Round-by-round substitutions in a minibinder against a cyclic nucleotide-binding domain-containing protein

The target is a cyclic nucleotide-binding domain-containing protein from Sinorhizobium.

Target sequence: MVALDMIAIMSDQILVYLQTKAVAKKSLEKNEHPFHRDDPVHALFLVTEGCVNLLRYQEDGSPAVLQRSGGRSILAEASVFSDHYHCDAVAATQTSILVVPVGVVRALLNNEPAFAAAWARHLSFELQSARKRAEIVSRAR
Starting binder sequence: DDDDDDDERVERLYAEILDDIDEAERDLERGKPSRELWNRVLRRLRELGSSDPFSPETSVLRAVLIIYGRLQYGPAAAEEVARIFRR

Here is the predicted structure of the unmutated complex.
Amino acid sequence: MVALDMIAIMSDQILVYLQTKAVAKKSLEKNEHPFHRDDPVHALFLVTEGCVNLLRYQEDGSPAVLQRSGGRSILAEASVFSDHYHCDAVAATQTSILVVPVGVVRALLNNEPAFAAAWARHLSFELQSARKRAEIVSRAR
Amino acid sequence: DDDDDDDERVERLYAEILDDIDEAERDLERGKPSRELWNRVLRRLRELGSSDPFSPETSVLRAVLIIYGRLQYGPAAAEEVARIFRR
């Protein structure tokens, strides 16, 4: 078993478990927003088909694509303890999502130490990986 | 060159907090959580929040530290992190 397989297994386990907690399935048309920046956080989302772009507008009004989330991706996972979403989300194509109430995820994080540790390790790994890539690729001015 | 000092400081704070998280994870595995390490993390996080409070990366870091604070130091530690970037 290789390290990449272990990372994928942990991510798949989170995704499979969250799928069992979904309360709704929604279809999104291209350019439809499942949420906007500053909307109250009510849910996290799983993309099952299609693609959602996460966007943030810079001071000069230009959009910055933060993430492109295709099938088997979680949306808004870092907003789990936030009151409002930090970015806009827009369907890049016709897209299917599952809706998982944020209160359910918070309860798991508060009451299931193994789930909480796995969630934190997943986020920490993605943060460290994203920062290492940014440091290497995009620090030229 | 002084114009870039804030950007350089933010990048240093991120790197230092990530190093602190690695140290805290090792301490947890040894059963030796450190209050001094946690206080250092909180100081750096507050300083980061003054400079770049609502970037996507800061949001991820905040979520990690809320969970980690609860697991290692209890619910009050998680609440302390939550208050730093409340939005």

The structures are computed models, and whether each change raised, lowered or preserved binding was also judged by computation, not measured.

1. The first round took the starting binder as the template and made three substitutions: Asp7Pro and Asp22Ala in helix 1, and Glu57Leu in helix 3. Asp7 had only a faint contact with target Arg141, Asp22 hydrogen-bonded to target Gln128, and Glu57 lightly touched target Leu127. Per the predictions, the trio appears to be neutral, so the template stayed as it was. Pro7 and Ala22 had no lasting contact with the target, while Leu57 rested against Ala130. Binder Glu29 also gained a salt bridge with Arg121. The lost hydrogen bond may have been offset by these gains, though the round can't separate the three changes.

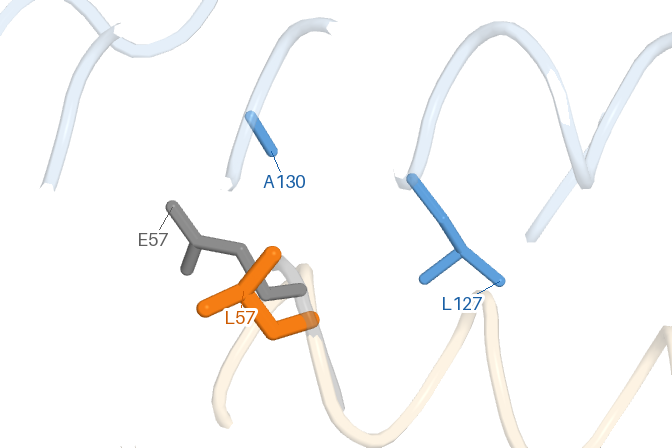
Close-up of Glu57Leu, with the old side chain in gray, the new one in orange, and target residues Leu127 and Ala130 in blue. Throughout, dashed lines are the polar contacts of just the one model drawn; the text counts only contacts that most of the models share.

2. Next came Glu57Ser, Ala63Ser and Ile66Val, all in helix 3 of the binder. In the template, Glu57 grazed target Leu127, Ala63 sat lightly against Ala78, Phe81 and Leu123, and Ile66 lay against Phe81. Bottom line on the three together: much poorer predicted binding, and none was kept. Ser63 gained a hydrogen bond to the backbone of Ala78, and Val66 still met Phe81, but binder Pro56 lost its contact with Leu66. Valine is smaller than isoleucine and may cover Phe81 less well, but that alone hardly accounts for so large a drop.

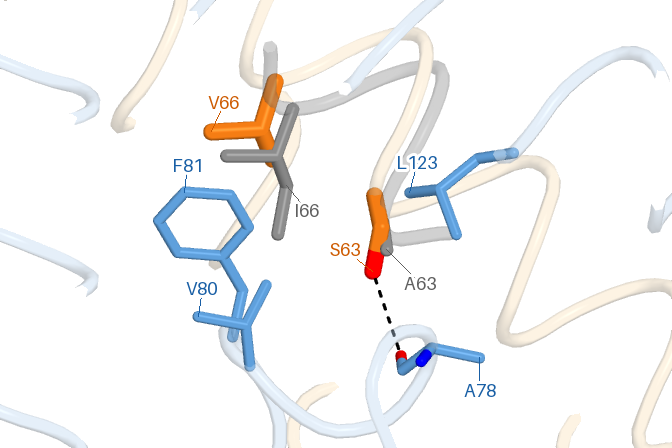
Close-up of Ala63Ser and Ile66Val, with target residues Ala78, Val80, Phe81 and Leu123.

3. This round paired Phe54Asp, in the loop before helix 3, with Val60Ile, in helix 3 itself. Phe54 used its backbone to hydrogen-bond with target Arg56, and Val60 sat against Ala78, Leu123 and Leu127. Together, Phe54Asp and Val60Ile make predicted binding stronger, and both became part of the template. The listed contacts didn't change: the backbone of Asp54 kept the Arg56 hydrogen bond, and Ile60 met the same three residues. Isoleucine's extra bulk may fill that greasy patch better, but the credit can't be divided between the two.

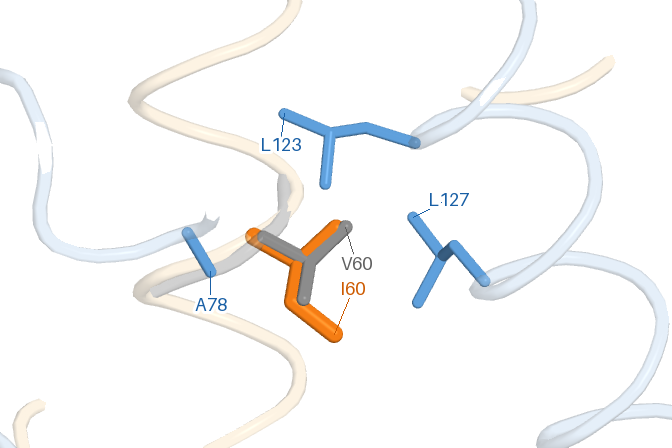
Close-up of Val60Ile, with target residues Ala78, Leu123 and Leu127.

4. Val64His and Ile66Phe both went into helix 3. Val64 had been touching target Leu123, and Ile66 had been lying against target Phe81. Entry — Val64His with Ile66Phe, binder against the target: a large predicted regression from the running best, so both were dropped. His64 actually added contacts, reaching Ala120, Leu123 and Ser124 and hydrogen-bonding to the backbone of Ala120. Phe66 still met Phe81, and binder Ile67 picked up Leu109. More contacts did not mean a better prediction here; one possible reason is that the two larger rings are hard to fit side by side.

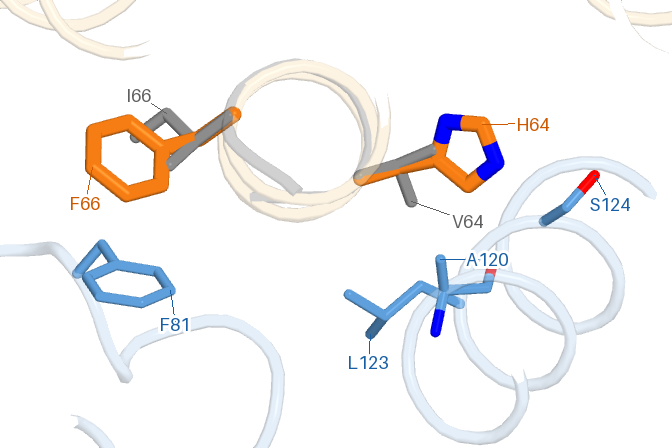
Close-up of Val64His and Ile66Phe, with target residues Phe81, Ala120, Leu123 and Ser124.

5. Glu25Lys was a single substitution in helix 1, and it reversed the charge. Glu25 had only a slight contact with target Arg121. Following Glu25Lys, predicted binding to the target was essentially unaltered, and the template kept its glutamate. Lys25 made no lasting contact with the target. Lysine and arginine repel each other, but the original contact was so weak that there was probably little to lose.

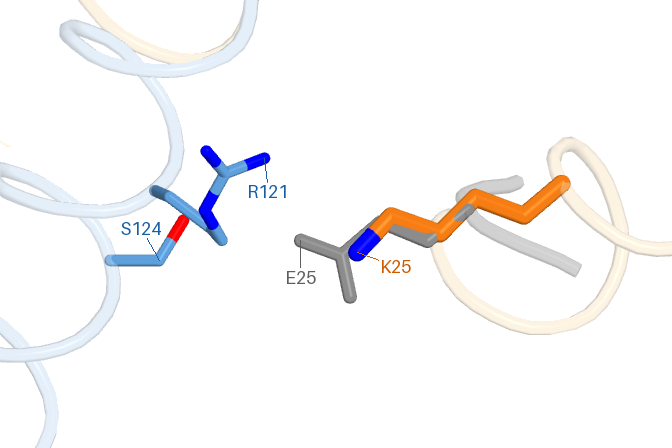
Close-up of Glu25Lys, with target residues Arg121 and Ser124.

6. Gln72Leu sits near the end of helix 3, where Gln72 had no lasting contact with the target. Per the predictions, Gln72Leu appears to boost binding, and it joined the template. Leu72 had no lasting target contact either, so the interface doesn't explain the gain. An effect within the binder itself is possible, but nothing here shows one.

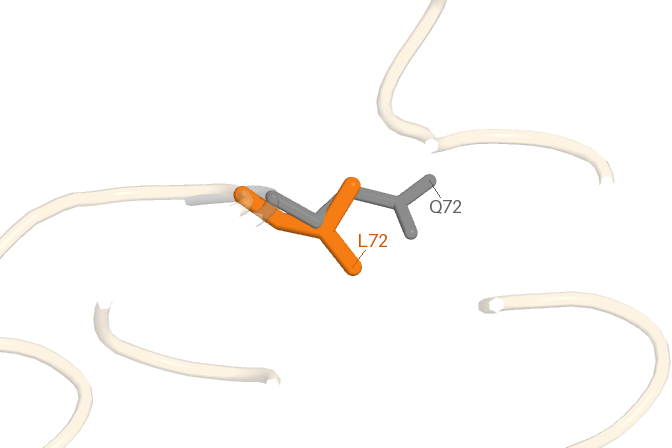
Close-up of Gln72Leu, with no target residue close enough to be drawn.

7. Ser59Gln and Tyr68Phe were both in helix 3. Ser59 hydrogen-bonded to target His86 and rested against it, while Tyr68 lay against target Ala120. Bottom line on Ser59Gln plus Tyr68Phe: poorer predicted binding, and the template was left alone. Gln59 kept both interactions with His86, and Phe68 kept Ala120. The only listed loss was between binder Pro56 and target Arg56. Phenylalanine lacks tyrosine's hydroxyl and glutamine is bulkier than serine, but the contacts don't show which change did the harm.

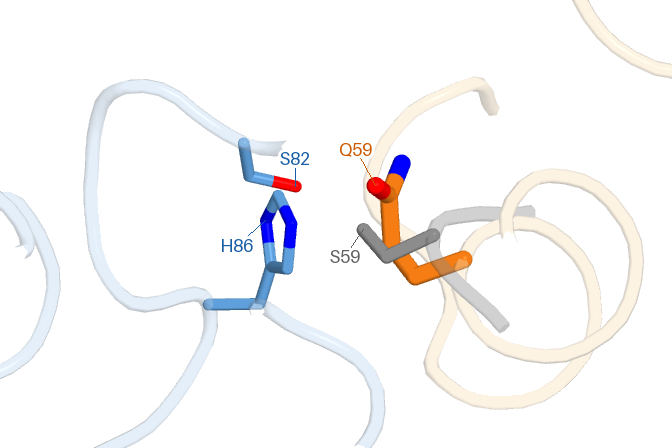
Close-up of Ser59Gln, with target residues Ser82 and His86.

8. Here Ala15Trp in helix 1 was combined with Ala63Phe and Leu71Val in helix 3. Ala15 just reached target Arg131, Ala63 sat against Ala78, and Leu71 was in contact with Pro113, Ala116 and Ala117. The combination makes predicted binding far weaker, so the template didn't change. The model could not place the new side chains reliably, which leaves no new contacts to interpret. Putting large aromatic rings where two alanines had been is a plausible cause, though Leu71Val may have contributed.

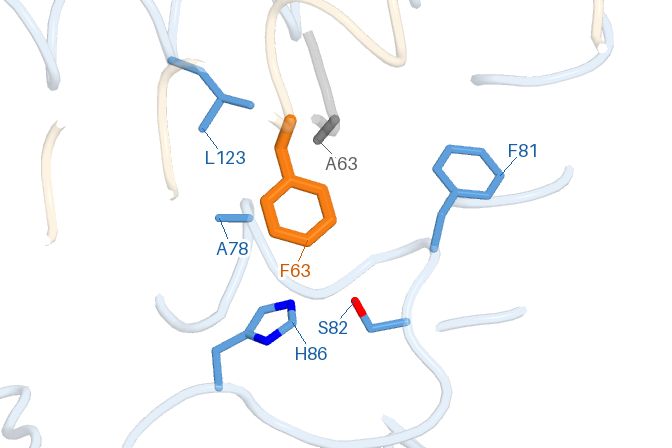
Close-up of Ala63Phe, with target residues Ala78, Phe81, Ser82, His86 and Leu123.

9. Pro56His was tried alone at the start of helix 3. Pro56 touched target residues Arg56 and Leu66. Entry — Pro56His, binder against the target: no real predicted change from the running best, so proline stayed. His56 kept Leu66 but lost Arg56, and binder Leu18 lost its contact with Gln128. Since Leu66 was still covered, these losses may simply have been minor.

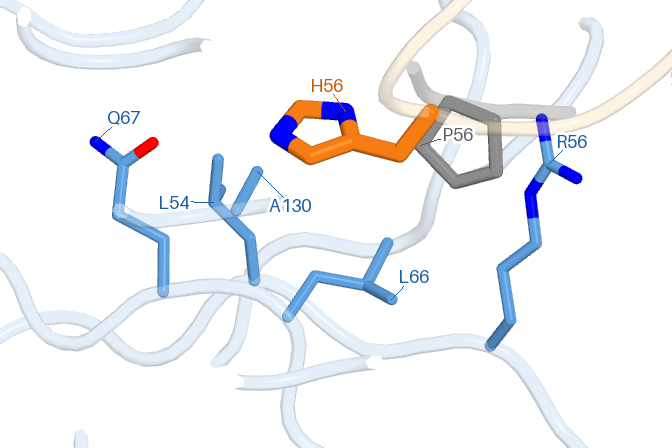
Close-up of Pro56His, with target residues Leu54, Arg56, Leu66, Gln67 and Ala130.

10. Ile60Met and Ile67Glu both altered greasy positions in helix 3. Ile60 touched target Ala78, Leu123 and Leu127, while Ile67 was surrounded by Phe81, Ala116, Trp119 and Ala120. Following the pair, predicted binding to the target was sharply reduced, and neither was kept. Met60 swapped Leu123 for Glu126. Glu67 lost Phe81 and Ala116, though it reached Leu109. Binder Glu57 and Arg70 also lost contacts, with Leu127 and Asn110 respectively. A negative charge among mostly greasy residues is the likeliest problem, although Ile60Met wasn't tested separately.

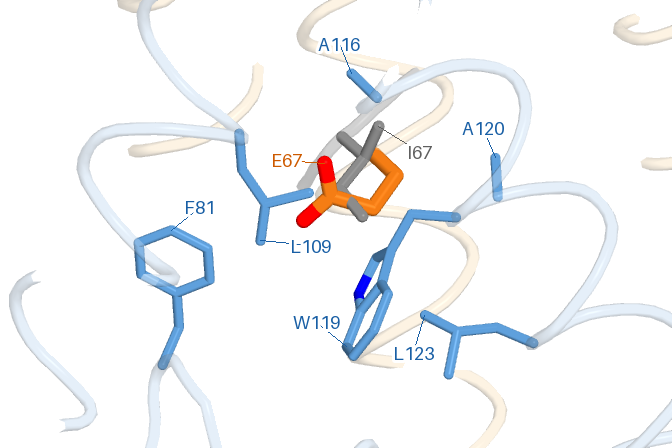
Close-up of Ile67Glu, with target residues Phe81, Leu109, Ala116, Trp119, Ala120 and Leu123.

11. Asp22Ser changed a helix 1 residue that, in the current template, had no lasting contact with the target. Per the predictions, Asp22Ser appears to be neutral, and aspartate was retained. Ser22 came only slightly near target Gln128. With so little contact before or after, a flat result is unsurprising, and it agrees with the first round, where alanine at this position was part of a neutral set.

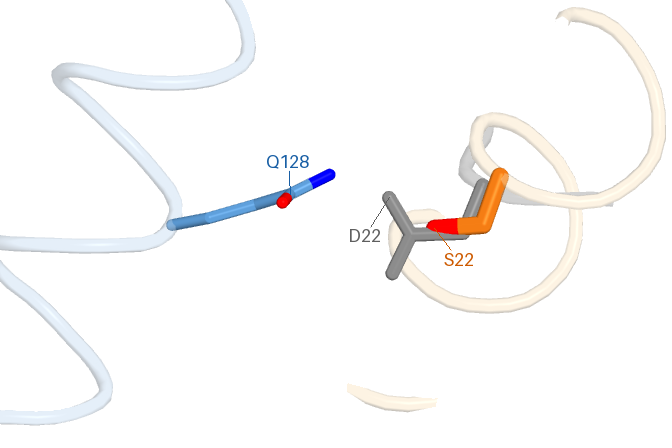
Close-up of Asp22Ser, with target residue Gln128.

12. Asp1Ser, at the binder's loose N-terminus, was paired with Leu18Ile in helix 1. Asp1 had no lasting target contact, while Leu18 met Leu127, Gln128 and Arg131. Bottom line on Asp1Ser with Leu18Ile: predicted binding about unaffected, and neither was carried forward. Ser1 remained clear of the target, and Ile18 touched the same three residues as before. Leucine and isoleucine are similar in size and greasiness, which fits the result.

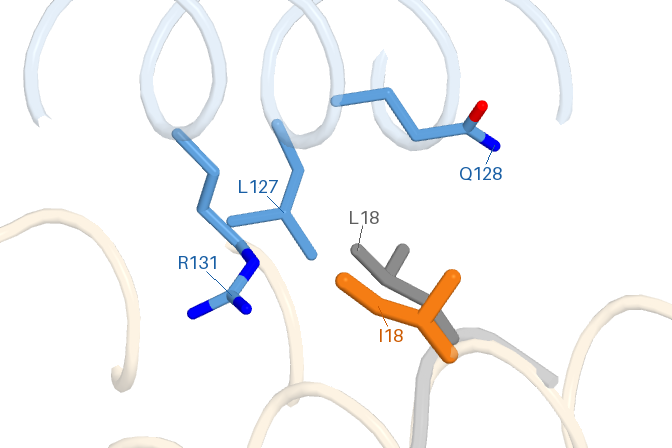
Close-up of Leu18Ile, with target residues Leu127, Gln128 and Arg131.

13. This round brought back Leu18Ile and Pro56His and added Ile60Leu. Leu18 touched target Leu127, Gln128 and Arg131; Pro56 touched Arg56 and Leu66; Ile60 touched Ala78, Leu123 and Leu127. Together, the three make predicted binding stronger, and all became part of the template. Ile18 let go of Arg131. His56 now met Leu66 and His86 and hydrogen-bonded to Gln67 and His86, while Leu60 added Glu126. Elsewhere, binder Asp52 formed a salt bridge with Arg56, and binder Asp54 touched His86 but sat near the like-charged Asp38. The new polar contacts of His56 may help, but Ile60Leu was never tested alone, so the gain belongs to the set.

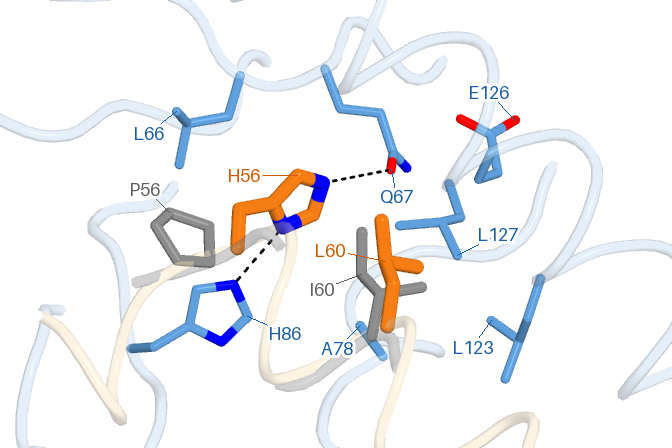
Close-up of Ile60Leu and Pro56His, with target residues Leu66, Gln67, Ala78, His86, Leu123, Glu126 and Leu127.

14. Glu29Asp in helix 1 joined Ser59Gln and Val64Ala in helix 3. Glu29 had no lasting target contact, Ser59 hydrogen-bonded to and rested against His86, and Val64 touched Leu123. Entry — these three, binder against the target: a predicted regression from the running best, so the template held. Asp29 still touched nothing. Gln59 stayed against His86 but moved its hydrogen bond to Ser82, and Ala64 kept Leu123. Binder Ala63 gained Ala78, while Ile18 lost Gln128 and Glu25 lost its salt bridge with Arg121. Alanine offers less greasy surface than valine, which may be part of the cause.

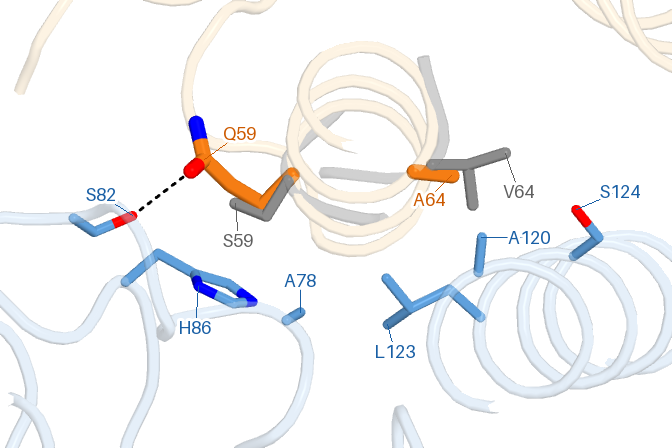
Close-up of Ser59Gln and Val64Ala, with target residues Ala78, Ser82, His86, Ala120, Leu123 and Ser124.

15. Asp1Ser was then tested by itself at the N-terminus, where Asp1 had no lasting contact with the target. Following Asp1Ser, predicted binding to the target was about unaltered, and aspartate stayed. Ser1 didn't reach the target either, so the change probably had nothing to act on.

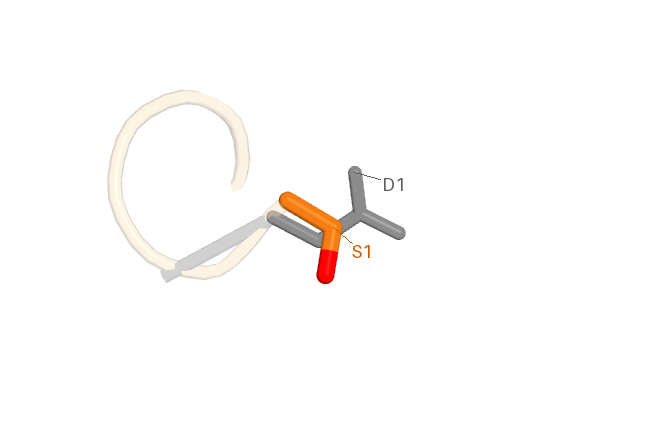
Close-up of Asp1Ser, with no target residue close enough to be drawn.

16. Tyr14Phe and Glu29Arg were both in helix 1. Tyr14 touched target Leu127 and Arg131, and Glu29 had no lasting contact. Per the predictions, Tyr14Phe with Glu29Arg appears to compromise binding, and both were discarded. Phe14 kept Arg131 but lost Leu127, and Arg29 ended up near the like-charged Arg121. Binder Ile18 exchanged Gln128 for Arg131, and the salt bridge between binder Asp52 and target Arg56 disappeared. Repulsion between the two arginines is a reasonable suspect, but the loss of tyrosine's hydroxyl can't be ruled out.

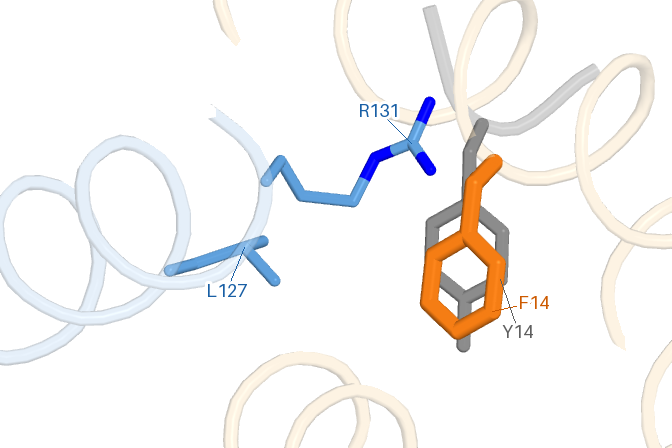
Close-up of Tyr14Phe, with target residues Leu127 and Arg131.

17. Leu61Ile was a single change in helix 3, where Leu61 lay against target Leu127. Bottom line on Leu61Ile: predicted binding about unaffected, so leucine remained. Ile61 kept Leu127. Binder Ile18 lost Gln128, and the Asp52–Arg56 salt bridge vanished, as did the closeness of binder Asp54 to Asp38. Two greasy side chains of equal size can probably do the same job here.

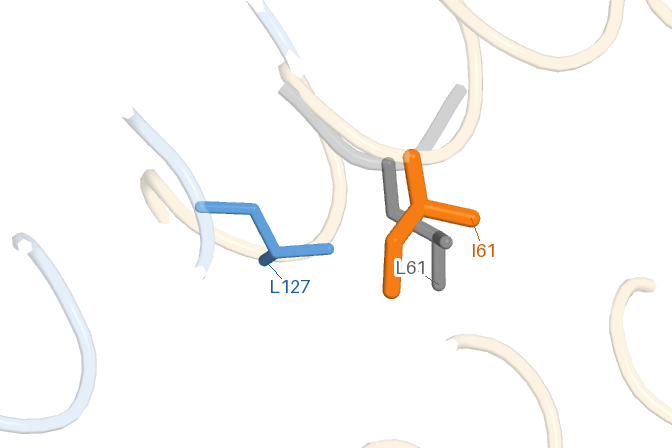
Close-up of Leu61Ile, with target residue Leu127.

18. Glu11Lys in helix 1 was paired with Ala63Gln in helix 3. Glu11 had a slight contact with target Arg131, and Ala63 sat lightly against Ala78, Val80, Phe81 and Leu123. Glu11Lys plus Ala63Gln makes predicted binding much weaker, and the template was unchanged. Lys11 shifted to a faint contact with Glu135. Gln63 hydrogen-bonded to the backbones of Ala78 and Phe81 and to Ser82, yet the salt bridge between binder Glu25 and Arg121 was lost. Position 63 may be too cramped for a longer side chain, whatever hydrogen bonds it gains.

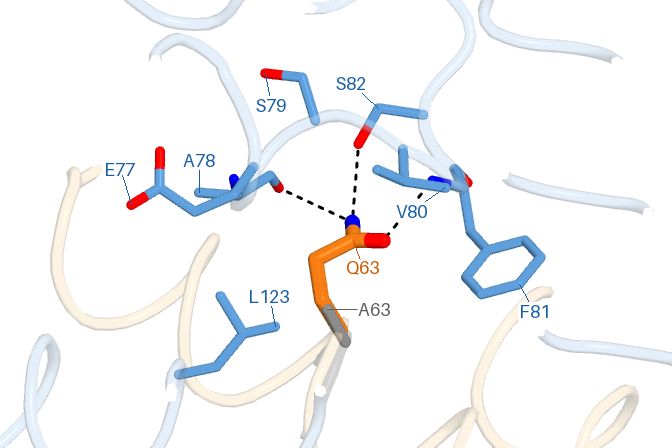
Close-up of Ala63Gln, with target residues Glu77, Ala78, Ser79, Val80, Phe81, Ser82 and Leu123.

19. Ile21Ser and Glu25Trp were both in helix 1. Ile21 lightly touched target Ser124 and Leu127, while Glu25 touched Arg121 and formed a salt bridge with it. Entry — Ile21Ser with Glu25Trp, binder against the target: a large predicted regression from the running best, and neither was kept. Ser21 had no lasting contact, and Trp25 moved onto Ala117, giving up Arg121. Losing both a greasy side chain and a charge pair is a plausible cause, but the two effects can't be separated.

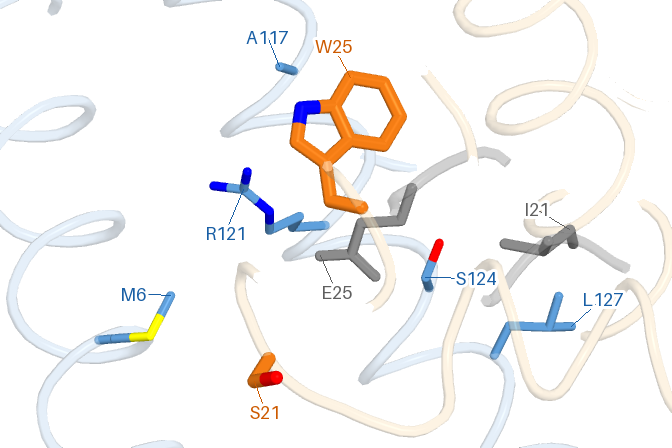
Close-up of Glu25Trp and Ile21Ser, with target residues Met6, Ala117, Arg121, Ser124 and Leu127.

The best design overall is therefore the template set in round 13. It carries Leu18Ile, Phe54Asp, Pro56His, Val60Leu and Gln72Leu relative to the start, and it is predicted to bind far better than the starting binder.

Final binder sequence: DDDDDDDERVERLYAEIIDDIDEAERDLERGKPSRELWNRVLRRLRELGSSDPDSHETSLLRAVLIIYGRLLYGPAAAEEVARIFRR

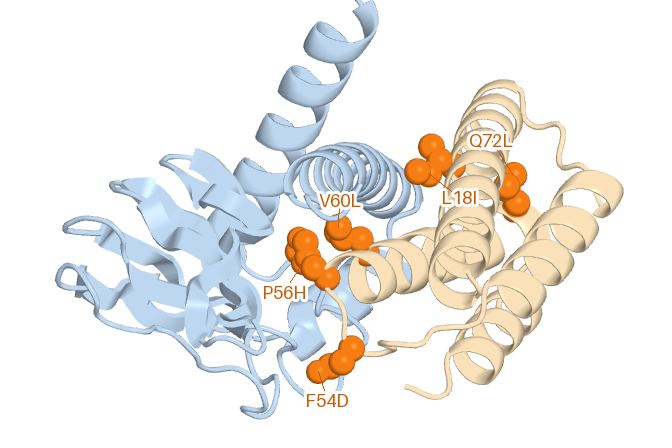
The whole final complex, with the target in pale blue, the binder in pale orange, and the side chains that differ from the start as orange spheres.

What this target wants, as far as the predictions go, is a greasy helix 3 with polar and charged residues around it. Position 67 is best kept as isoleucine against Phe81, Ala116, Trp119 and Ala120; the round that put a charge there fell badly. Position 60 favors a branched greasy residue, with leucine in the best design, and position 61 accepts leucine or isoleucine against Leu127. Leu71 covers Pro113, Ala116 and Ala117 and is worth keeping.

Position 63 looks best as alanine, since every round that put something larger there dropped sharply, always alongside other changes. Val64 and Ile66 are also safest as they are, with the same caveat. Near His86, the predictions favor Ser59 over glutamine and allow His56, which also reaches Leu66 and Gln67. Asp52 and Asp54 suit the target's Arg56 and Arg37, though Asp54 lies close to Asp38.

On helix 1, keep Tyr14 and a greasy residue at 18. Glu25 pairs with Arg121 in the best design, but lysine was neutral there in an earlier template, so the pairing may not be essential. Avoid adding positive charge near Arg121 at position 29. Positions 1 and 22 tolerated change, so they're poor places to look for gains. Gln72Leu is a reminder that a predicted improvement can come without any visible contact with the target.